# Design review: a nanobody against HypC

Target, hydrogenase maturation factor HypC from Clostridiales bacterium: MCLAIPAKVINMNNAHAEVDIMGVRKTVNILLVDDLNVGDKVMVHAGFAISKIEDEYFYFLEDTLQEMLGGSS

Starting nanobody, the first parent, with each chain numbered sequentially as shown: QVQLQESGGGLVQAGGSLRLSCTYSGQTSSVIAIGWFRQAPGKERETVATITFDIGSIQYADAVKGRFTISRDNAKDTVYLEMNSLKPEDTAVYYCASVSESYDGVPEDNWGQGTQVTVSS

Backbone model:
Amino acid sequence: MCLAIPAKVINMNNAHAEVDIMGVRKTVNILLVDDLNVGDKVMVHAGFAISKIEDEYFYFLEDTLQEMLGGSS
Amino acid sequence: QVQLQESGGGLVQAGGSLRLSCTYSGQTSSVIAIGWFRQAPGKERETVATITFDIGSIQYADAVKGRFTISRDNAKDTVYLEMNSLKPEDTAVYYCASVSESYDGVPEDNWGQGTQVTVSS
């Protein structure tokens, strides 16, 4: 199990955001990450965002996790 | 419920030091992260420093790296912000805020009332 999981910000409301984690939508707290916008990528731990990450790293992590979970049909 | 109280603000000369305290109470075992934030007049609130409790990740704003240190005293339910080499541009109201686990699984944030830090030249 990863300490943190890559997510894409879909929508934002104050200190919360709806994020996409490998196709699943989830609400997370974004208090600790500045200057976040829709479309940005974050690492999520325990239901809150801990850092913003670059697109290249996000897609690498997402692909890696997808392979490990056997999510491809 | 988590309540937060900041203390330690005041007036200090440039180059001086202050230590801010953020004491949290209530359901303290639910607190999973603490952040220090600041807001100067006419400016947006900004993150200063953050600490996550279970993985121990600490992050600082670029403007304060090397001058400010965040730390935690678990026994006192307190997070500190040690501020050294203070500059007039550090003048702001400083807030602490918590991220806490909640019943519905979506962590909630709670805010202190703020403490004024004024750095004179």
């Amino acid at each position: 199990m990863c300490l943190a999981i890559p997510a894409k910000v879909i929508n934002m409301n104050n200190a919360h955001a709806e994020v996409d984690i490998m196709g699943v939508r989830k609400t997370v707290n974004i208090l600790l990450v500045d200057d976040l916008n829709v479309g940005d990528k974050v690492m999520v731990h325990a239901g809150f965002a801990i850092s913003k990450i670059e697109d290249e790293y996000f897609y690498f992590l997402e692909d890696t996790l997808q392979e490990m979970l056997g999510g491809s049909s | 419920q988590v309540q937060l109280q900041e203390s330690g603000g005041g007036l200090v000369q440039a180059g001086g030091s202050l230590r801010l305290s953020c004491t949290y109470s209530g359901q303290t075992s639910s607190v999973i992260a603490i952040g220090w934030f600041r807001q100067a007049p006419g400016k947006e609130r900004e993150t200063v420093a953050t600490i996550t409790f279970d993985i121990g990740s600490i992050q600082y704003a670029d403007a304060v790296k090397g001058r400010f240190t965040i730390s935690r005293d678990n026994a006192k339910d307190t997070v500190y912000l040690e501020m050294n080499s203070l500059k007039p541009e550090d003048t702001a109201v400083y807030y602490c805020a918590s991220v806490s686990e909640s019943y519905d699984g979506v962590p909630e944030d709670n805010w202190g009332q703020g403490t004024q830090v004024t750095v004179s030249s």

Every structure and every verdict on binding below came from a computed prediction of the interface; nothing was measured.

## CDR2 at Leu32 and His45

The first mutant joined two CDR2 substitutions, Thr50→Met + Asp54→Gln. The pair was predicted to compromise affinity for the target, so the parent stayed as it was. In the parent, the binder's Thr50 lay against the target's Leu32, while Asp54 hydrogen-bonded to the target's His45 and rested against it. The model could not place the mutant reliably, so its new contacts could not be read. Gln54 kept polarity but gave up the negative charge of Asp, which may have weakened the match to His45. Met50 changed at the same time, so the blame could not be divided.

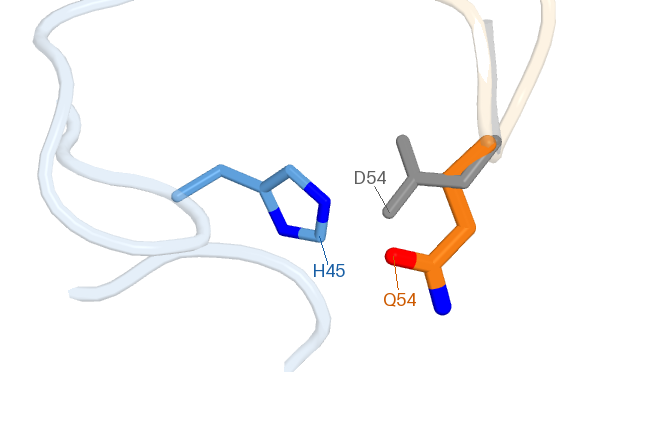
Asp54→Gln in the binder, laid onto the parent's pose, with the old side chain in gray, the new one in orange and the target's His45 in blue. Each close-up shows one of several predicted models, with close polar atoms joined by dashes; the text counts only contacts that most of the models share.

## CDR3 beside Asn29

The next mutant combined Gly35→Ala in CDR1 with Glu108→Tyr in CDR3. Carrying both, the binder was expected to bind worse than the parent, which was kept. Neither original residue did much at the interface: Gly35 only grazed the target's Leu32, and Glu108 made slight contact with the target's Asn29. The modelled position of the mutant was again too uncertain to show what replaced those touches. Tyr108 exchanged a charged side chain for a bulky aromatic one, a change that could have disturbed the loop, but Ala35 may equally have been responsible.

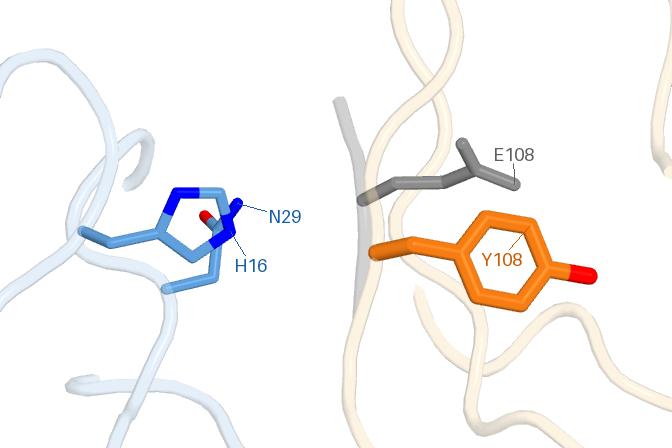
Glu108→Tyr in the binder, near the target's His16 and Asn29.

Glu108→Phe then changed the same CDR3 position alone. All told, this variant was predicted to bind the target more weakly, and the parent was not replaced. The slight contact between Glu108 and the target's Asn29 was all that was at stake directly, and no dependable pose emerged for Phe108. A plausible reason is that a large, greasy ring suited the polar surroundings of Asn29 less well than a charged side chain did. With so small a contact to begin with, that remained a guess.

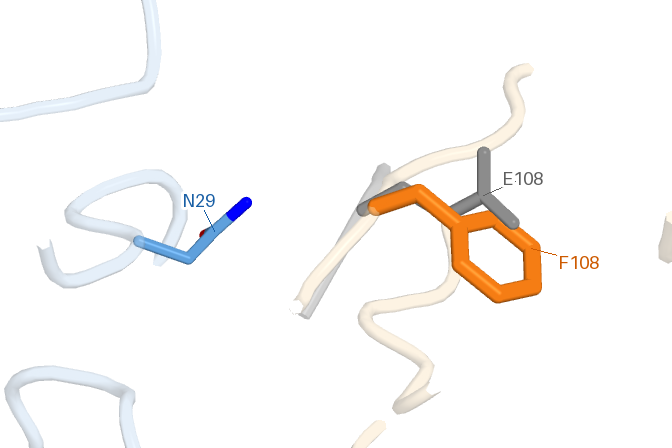
Glu108→Phe in the binder, laid onto the parent's pose, with the target's Asn29.

One residue earlier in CDR3, the substitution was Pro107→Val. This mutation was predicted to spare affinity for the target; being no better, it was not carried forward. In the parent, the backbone of Pro107 hydrogen-bonded to the target's His16 and Asn29, and its side chain sat against Gly47. Val107 kept the backbone bond to His16 and the contact with Gly47, but met Asn29 through packing instead of a hydrogen bond. Elsewhere, the bond from the binder's Gln59 side chain to the backbone of the target's Ile50 disappeared. Val is also compact and nonpolar, which probably helped it to fill much the same space.

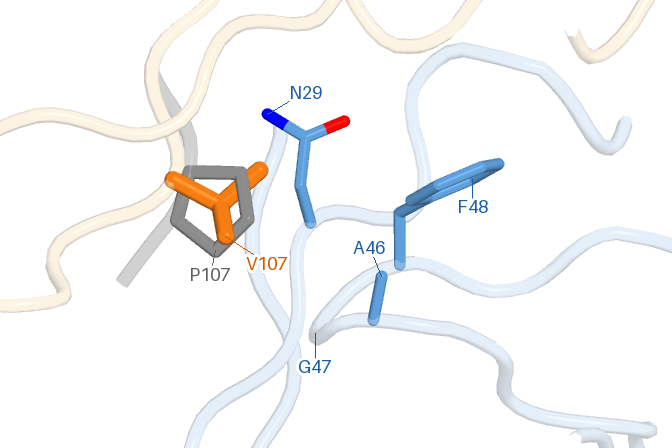
Pro107→Val in the binder, with the target's Asn29, Ala46, Gly47 and Phe48.

## CDR2 at His45

Asp54→Tyr returned to the CDR2 residue facing His45, this time with no partner. Carrying it, the binder was predicted to bind worse than the parent, which remained in place. Asp54 had offered His45 both a hydrogen bond and close packing. Tyr54 had no trustworthy modelled pose, so whether it reached His45 at all is unknown. The substitution replaced a small, negatively charged side chain with a large, neutral aromatic one, and either the lost charge or the added bulk could account for the result.

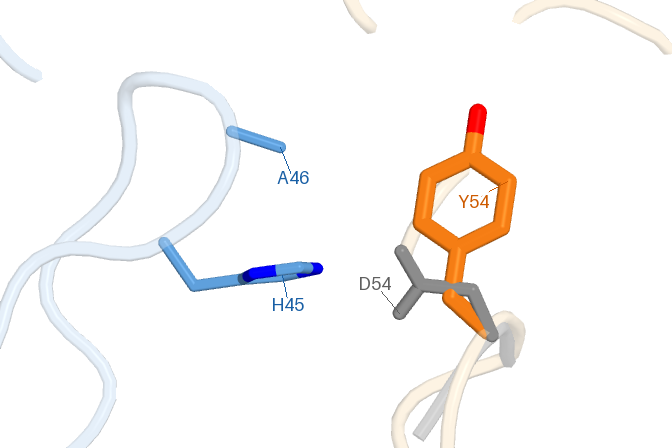
Asp54→Tyr in the binder, laid onto the parent's pose, with the target's His45 and Ala46.

The following mutant carried Thr50→Val + Ile55→Arg, both in CDR2. All told, the double variant was expected to bind the target more weakly, and the parent was retained. Thr50 had rested on the target's Leu32, and Ile55 had added a hydrophobic contact with His45. Neither new residue could be located with confidence. Arg55 put a long, positively charged side chain where a greasy one had been, which seems the harsher of the two changes, since Val is close to Thr in size. Still, neither substitution was tested alone.

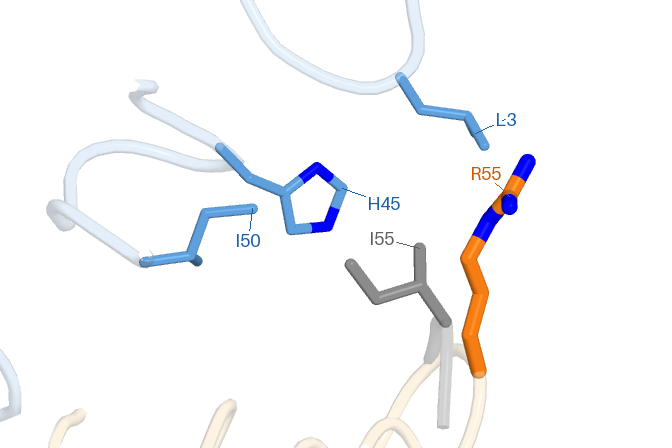
Ile55→Arg in the binder, laid onto the parent's pose, with the target's Leu3, His45 and Ile50.

## Phe48, Leu31 and Asn29

Ile32→Ala + Ser98→Asn touched CDR1 and CDR3 together. The pair was predicted to compromise affinity for the target, and neither substitution was adopted. Ile32 had packed against the target's Phe48, whereas Ser98 only skimmed Leu31. The mutant's pose was too unsure to reveal its new contacts. Ala32 is much smaller than Ile, so it probably covered less of Phe48's ring; the part played by Asn98 could not be separated out.

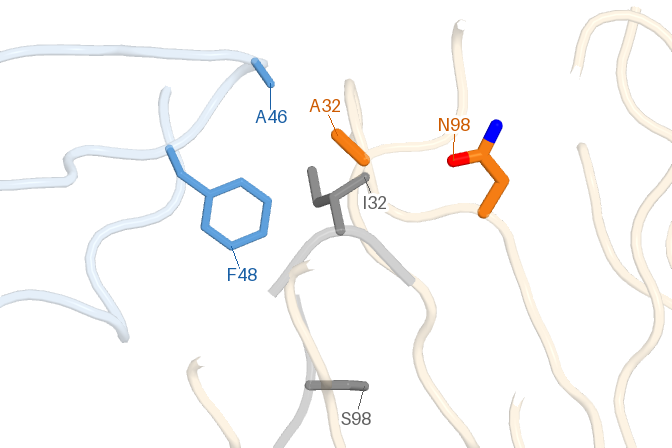
Ile32→Ala + Ser98→Asn in the binder, with the target's Ala46 and Phe48.

Asp109→Glu altered the end of CDR3. Carrying it, the binder was predicted to bind far better than the parent, and it became the new parent. Before the change, Asp109 hydrogen-bonded to the target's Asn29 and packed against Leu31. Glu109 did both as well, while the bond from the binder's Gln59 to the backbone of Ile50 was lost. The listed contacts therefore do not explain so large a gain. Glu keeps the negative charge on a slightly longer side chain, so a more comfortable reach to the same neighbors is one possible reason.

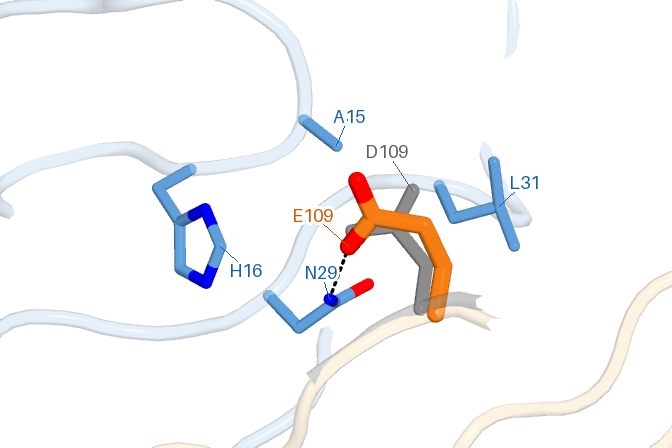
Asp109→Glu in the binder, with the target's Ala15, His16, Asn29 and Leu31.

## CDR1 and CDR2 over Phe48 and Ile50

Thr52→Ile was made in CDR2 of the Glu109 parent. All told, this variant was predicted to bind the target no differently, so the parent kept Thr52. Thr52 had packed on the target's Phe48; Ile52 did the same and also reached Ile50, as its larger hydrophobic side chain might suggest. The Gln59 bond to the backbone of Ile50 returned, and Glu109 gained contact with the target's Ala15. The model did not convert these extra contacts into a better prediction, and the contacts themselves do not say why.

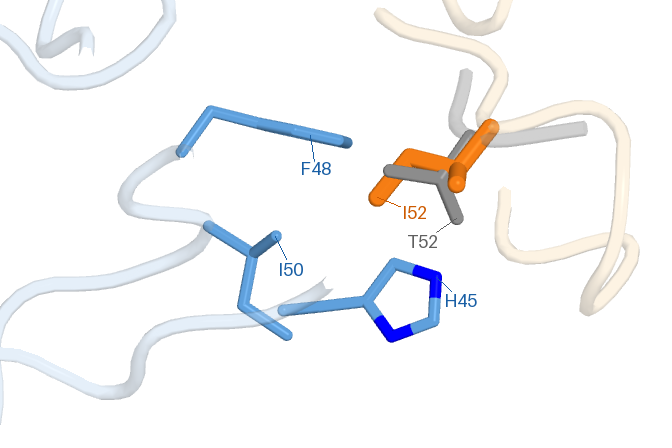
Thr52→Ile in the binder, with the target's His45, Phe48 and Ile50.

Val31→Ile + Thr52→Ile kept that CDR2 change and added one in CDR1. The double mutation was predicted to compromise affinity severely, and the parent was unchanged. Val31 had made no steady contact with the target, and the mutant's pose was too uncertain to read. Because Ile52 alone had been neutral in this same parent, suspicion falls on Ile31 or on the combination. The extra bulk may have upset the shape of CDR1, though no contact shows this.

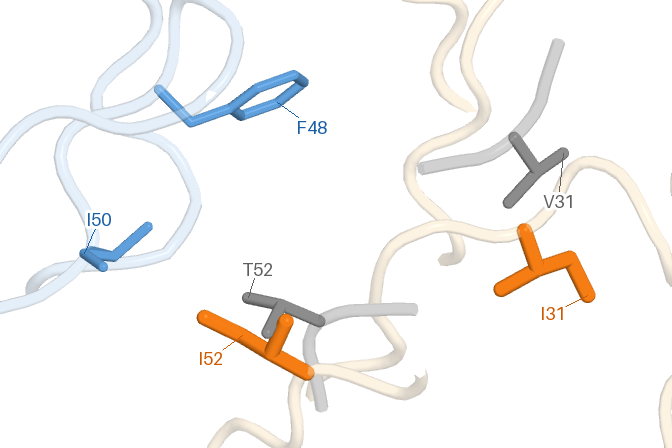
Val31→Ile + Thr52→Ile in the binder, with the target's Phe48 and Ile50.

## CDR3 from Ser98 to Glu108

Tyr103→Glu + Glu108→Tyr made two changes within CDR3. Carrying both, the binder was predicted to bind about as well as the parent, which stayed in place. Residue 103 had no steady contact with the target either before or after, and Tyr108 made only the same slight contact with the target's Asn29 that Glu108 had. With so little altered at the interface, an even result is unsurprising. Tyr108 had fared worse earlier beside Ala35, but that was in the Asp109 parent, so the comparison does not prove Ala35 guilty.

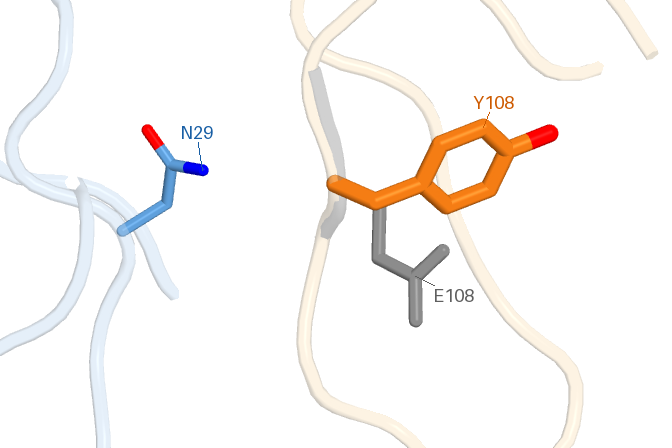
Glu108→Tyr in the binder, near the target's Asn29.

Ser98→Lys was a single substitution at the start of CDR3. All told, the variant was predicted to bind the target more weakly, and it was set aside. Ser98 had grazed the target's Leu31, and Lys98 did no more than that, even as Glu109 picked up a contact with Ala15. The contacts thus give no clear cause. One possibility is that a long, positively charged side chain was poorly suited to a spot beside a hydrophobic leucine.

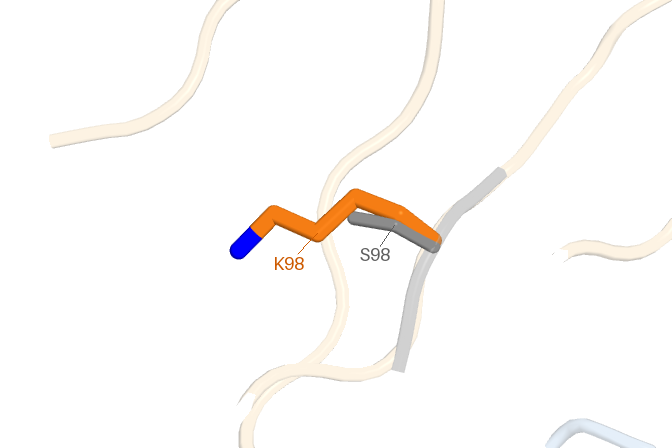
Ser98→Lys in the binder, with no target residue close enough to be drawn.

Ala33→Leu + Pro107→Lys paired CDR1 with CDR3. The double mutation was predicted to compromise affinity severely, leaving the parent in place. Ala33 had packed on the target's Phe48, and Pro107 had supplied backbone hydrogen bonds to His16 and Asn29 along with packing on Gly47. No reliable pose showed what survived. Leu33 added bulk and Lys107 added length and charge, either of which could have disrupted close packing. Val107 had been tolerated in the earlier parent, but that does not settle which change did the harm here.

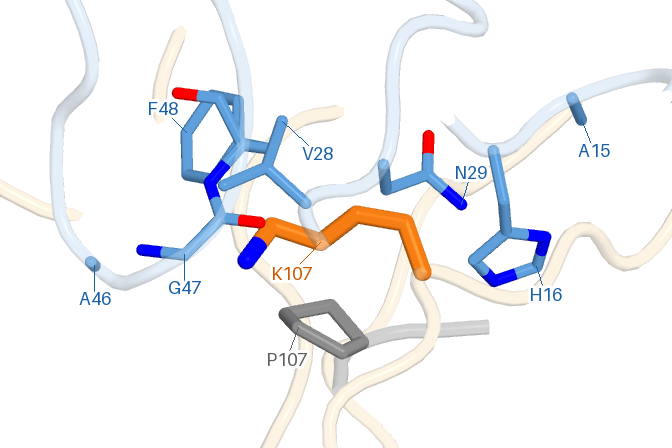
Pro107→Lys in the binder, laid onto the parent's pose, with the target's Ala15, His16, Val28, Asn29, Ala46, Gly47 and Phe48.

## The hydrophobic patch at Phe48 and Ile50

Ile32→Leu + Thr52→Ile changed CDR1 and CDR2 together. Carrying both, the binder was predicted to bind better than the parent, and it became the new parent. Leu32 still packed on the target's Phe48, while Ile52 touched both Phe48 and Ile50. Gln59 regained its bond to the backbone of Ile50, and the binder's Val99 added contact with Asn29. Since Ile52 alone had been neutral, the gain seems to depend on Leu32, either by itself or in partnership with Ile52. A differently branched side chain may have settled better against Phe48, but Leu32 was not tested alone.

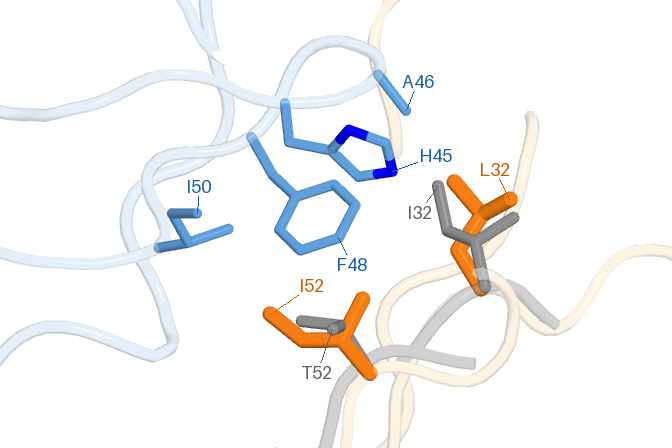
Ile32→Leu + Thr52→Ile in the binder, with the target's His45, Ala46, Phe48 and Ile50.

Ile52→Tyr then replaced the newly adopted CDR2 residue. All told, the variant was predicted to bind the target far more weakly, and Ile52 was kept. Ile52 had packed on the target's Phe48 and Ile50, whereas Tyr52 could not be placed with confidence. Thr and Ile had both been accommodated here, so the much larger Tyr was probably too bulky for the space available.

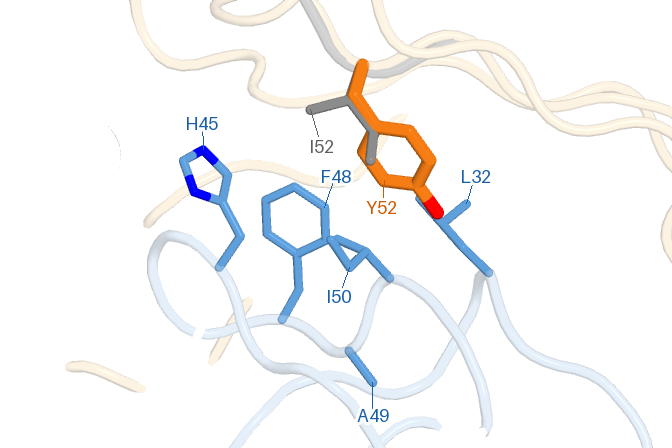
Ile52→Tyr in the binder, laid onto the parent's pose, with the target's Leu32, His45, Phe48, Ala49 and Ile50.

## Asp54 and His45

Asp54→Asn tested the CDR2 position with a side chain of nearly the same size. This mutation was predicted to compromise affinity severely, and the parent kept Asp54. Asp54 had bonded to and packed on the target's His45; Asn54 held no steady contact with the target. The modelled pose shifted as well, costing the binder's Ile55 its packing on His45 and Val99 its contact with Asn29. Because Asn differs from Asp mainly in lacking the negative charge, that charge probably mattered.

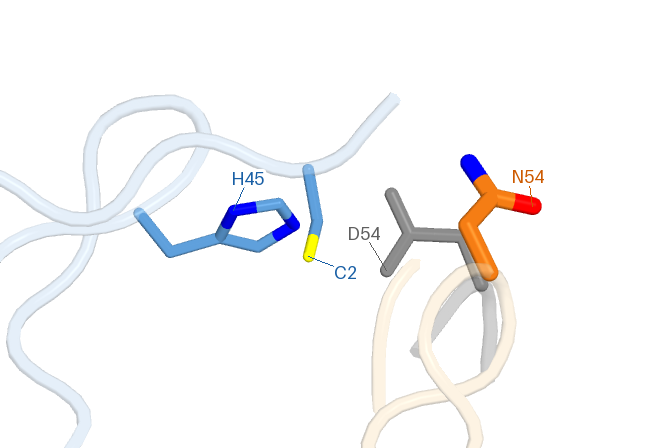
Asp54→Asn in the binder, with the target's Cys2 and His45.

## The resulting design

The best design overall carried Ile32→Leu, Thr52→Ile and Asp109→Glu. It was predicted to bind far better than the starting nanobody, with moderate confidence in its modelled interface: QVQLQESGGGLVQAGGSLRLSCTYSGQTSSVLAIGWFRQAPGKERETVATIIFDIGSIQYADAVKGRFTISRDNAKDTVYLEMNSLKPEDTAVYYCASVSESYDGVPEENWGQGTQVTVSS

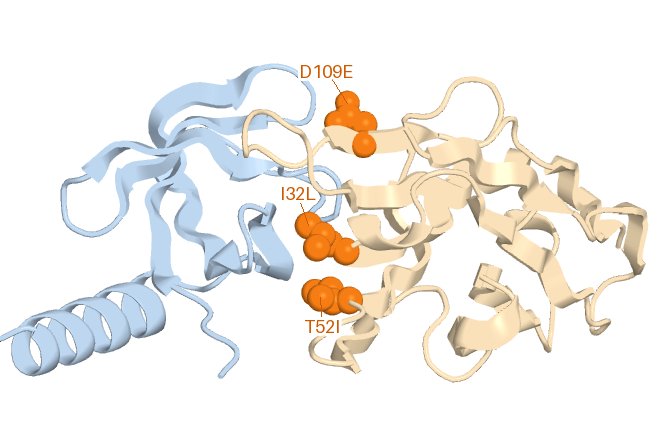
The whole final complex, with the target in pale blue, the binder in pale orange and the side chains that differ from the start shown as orange spheres.

## What this target wants from a binder

The predictions favor a hydrophobic cluster over the target's Phe48, framed by polar contacts. Binder position 32 appears to want a mid-sized greasy side chain: Leu did well alongside Ile52, while Ala did poorly alongside Asn98. Position 52 accepted Thr or Ile but not Tyr. Val99, never varied, touched Asn29, Leu31, Leu32 and Phe48 in the final model and is a sensible residue to preserve.

The clearest polar preference is Asp54 opposite His45. Asn and Tyr each failed there alone, and Gln failed in a pair, so a small, negatively charged side chain is the safest choice. At position 109, Glu was strongly preferred to Asp, the only alternative compared; it bonded to Asn29 and packed on Ala15 and Leu31.

Position 107 tolerated Pro or Val, with its backbone bonding to His16 in both cases. Lys there is a risk, though it was tried only with Leu33. Lys98 is best avoided, as is Phe108; Tyr108 gave mixed results that depended on its company and parent. Changes at 31, 33, 50 and 55 appeared only in losing pairs, so keeping Val31, Ala33, Thr50 and Ile55 is prudent rather than proven. The same caution covers the untested Thr47, whose backbone and side chain both bonded to the target's Asp34, and Gln59, whose side chain bonded to the backbone of Ile50.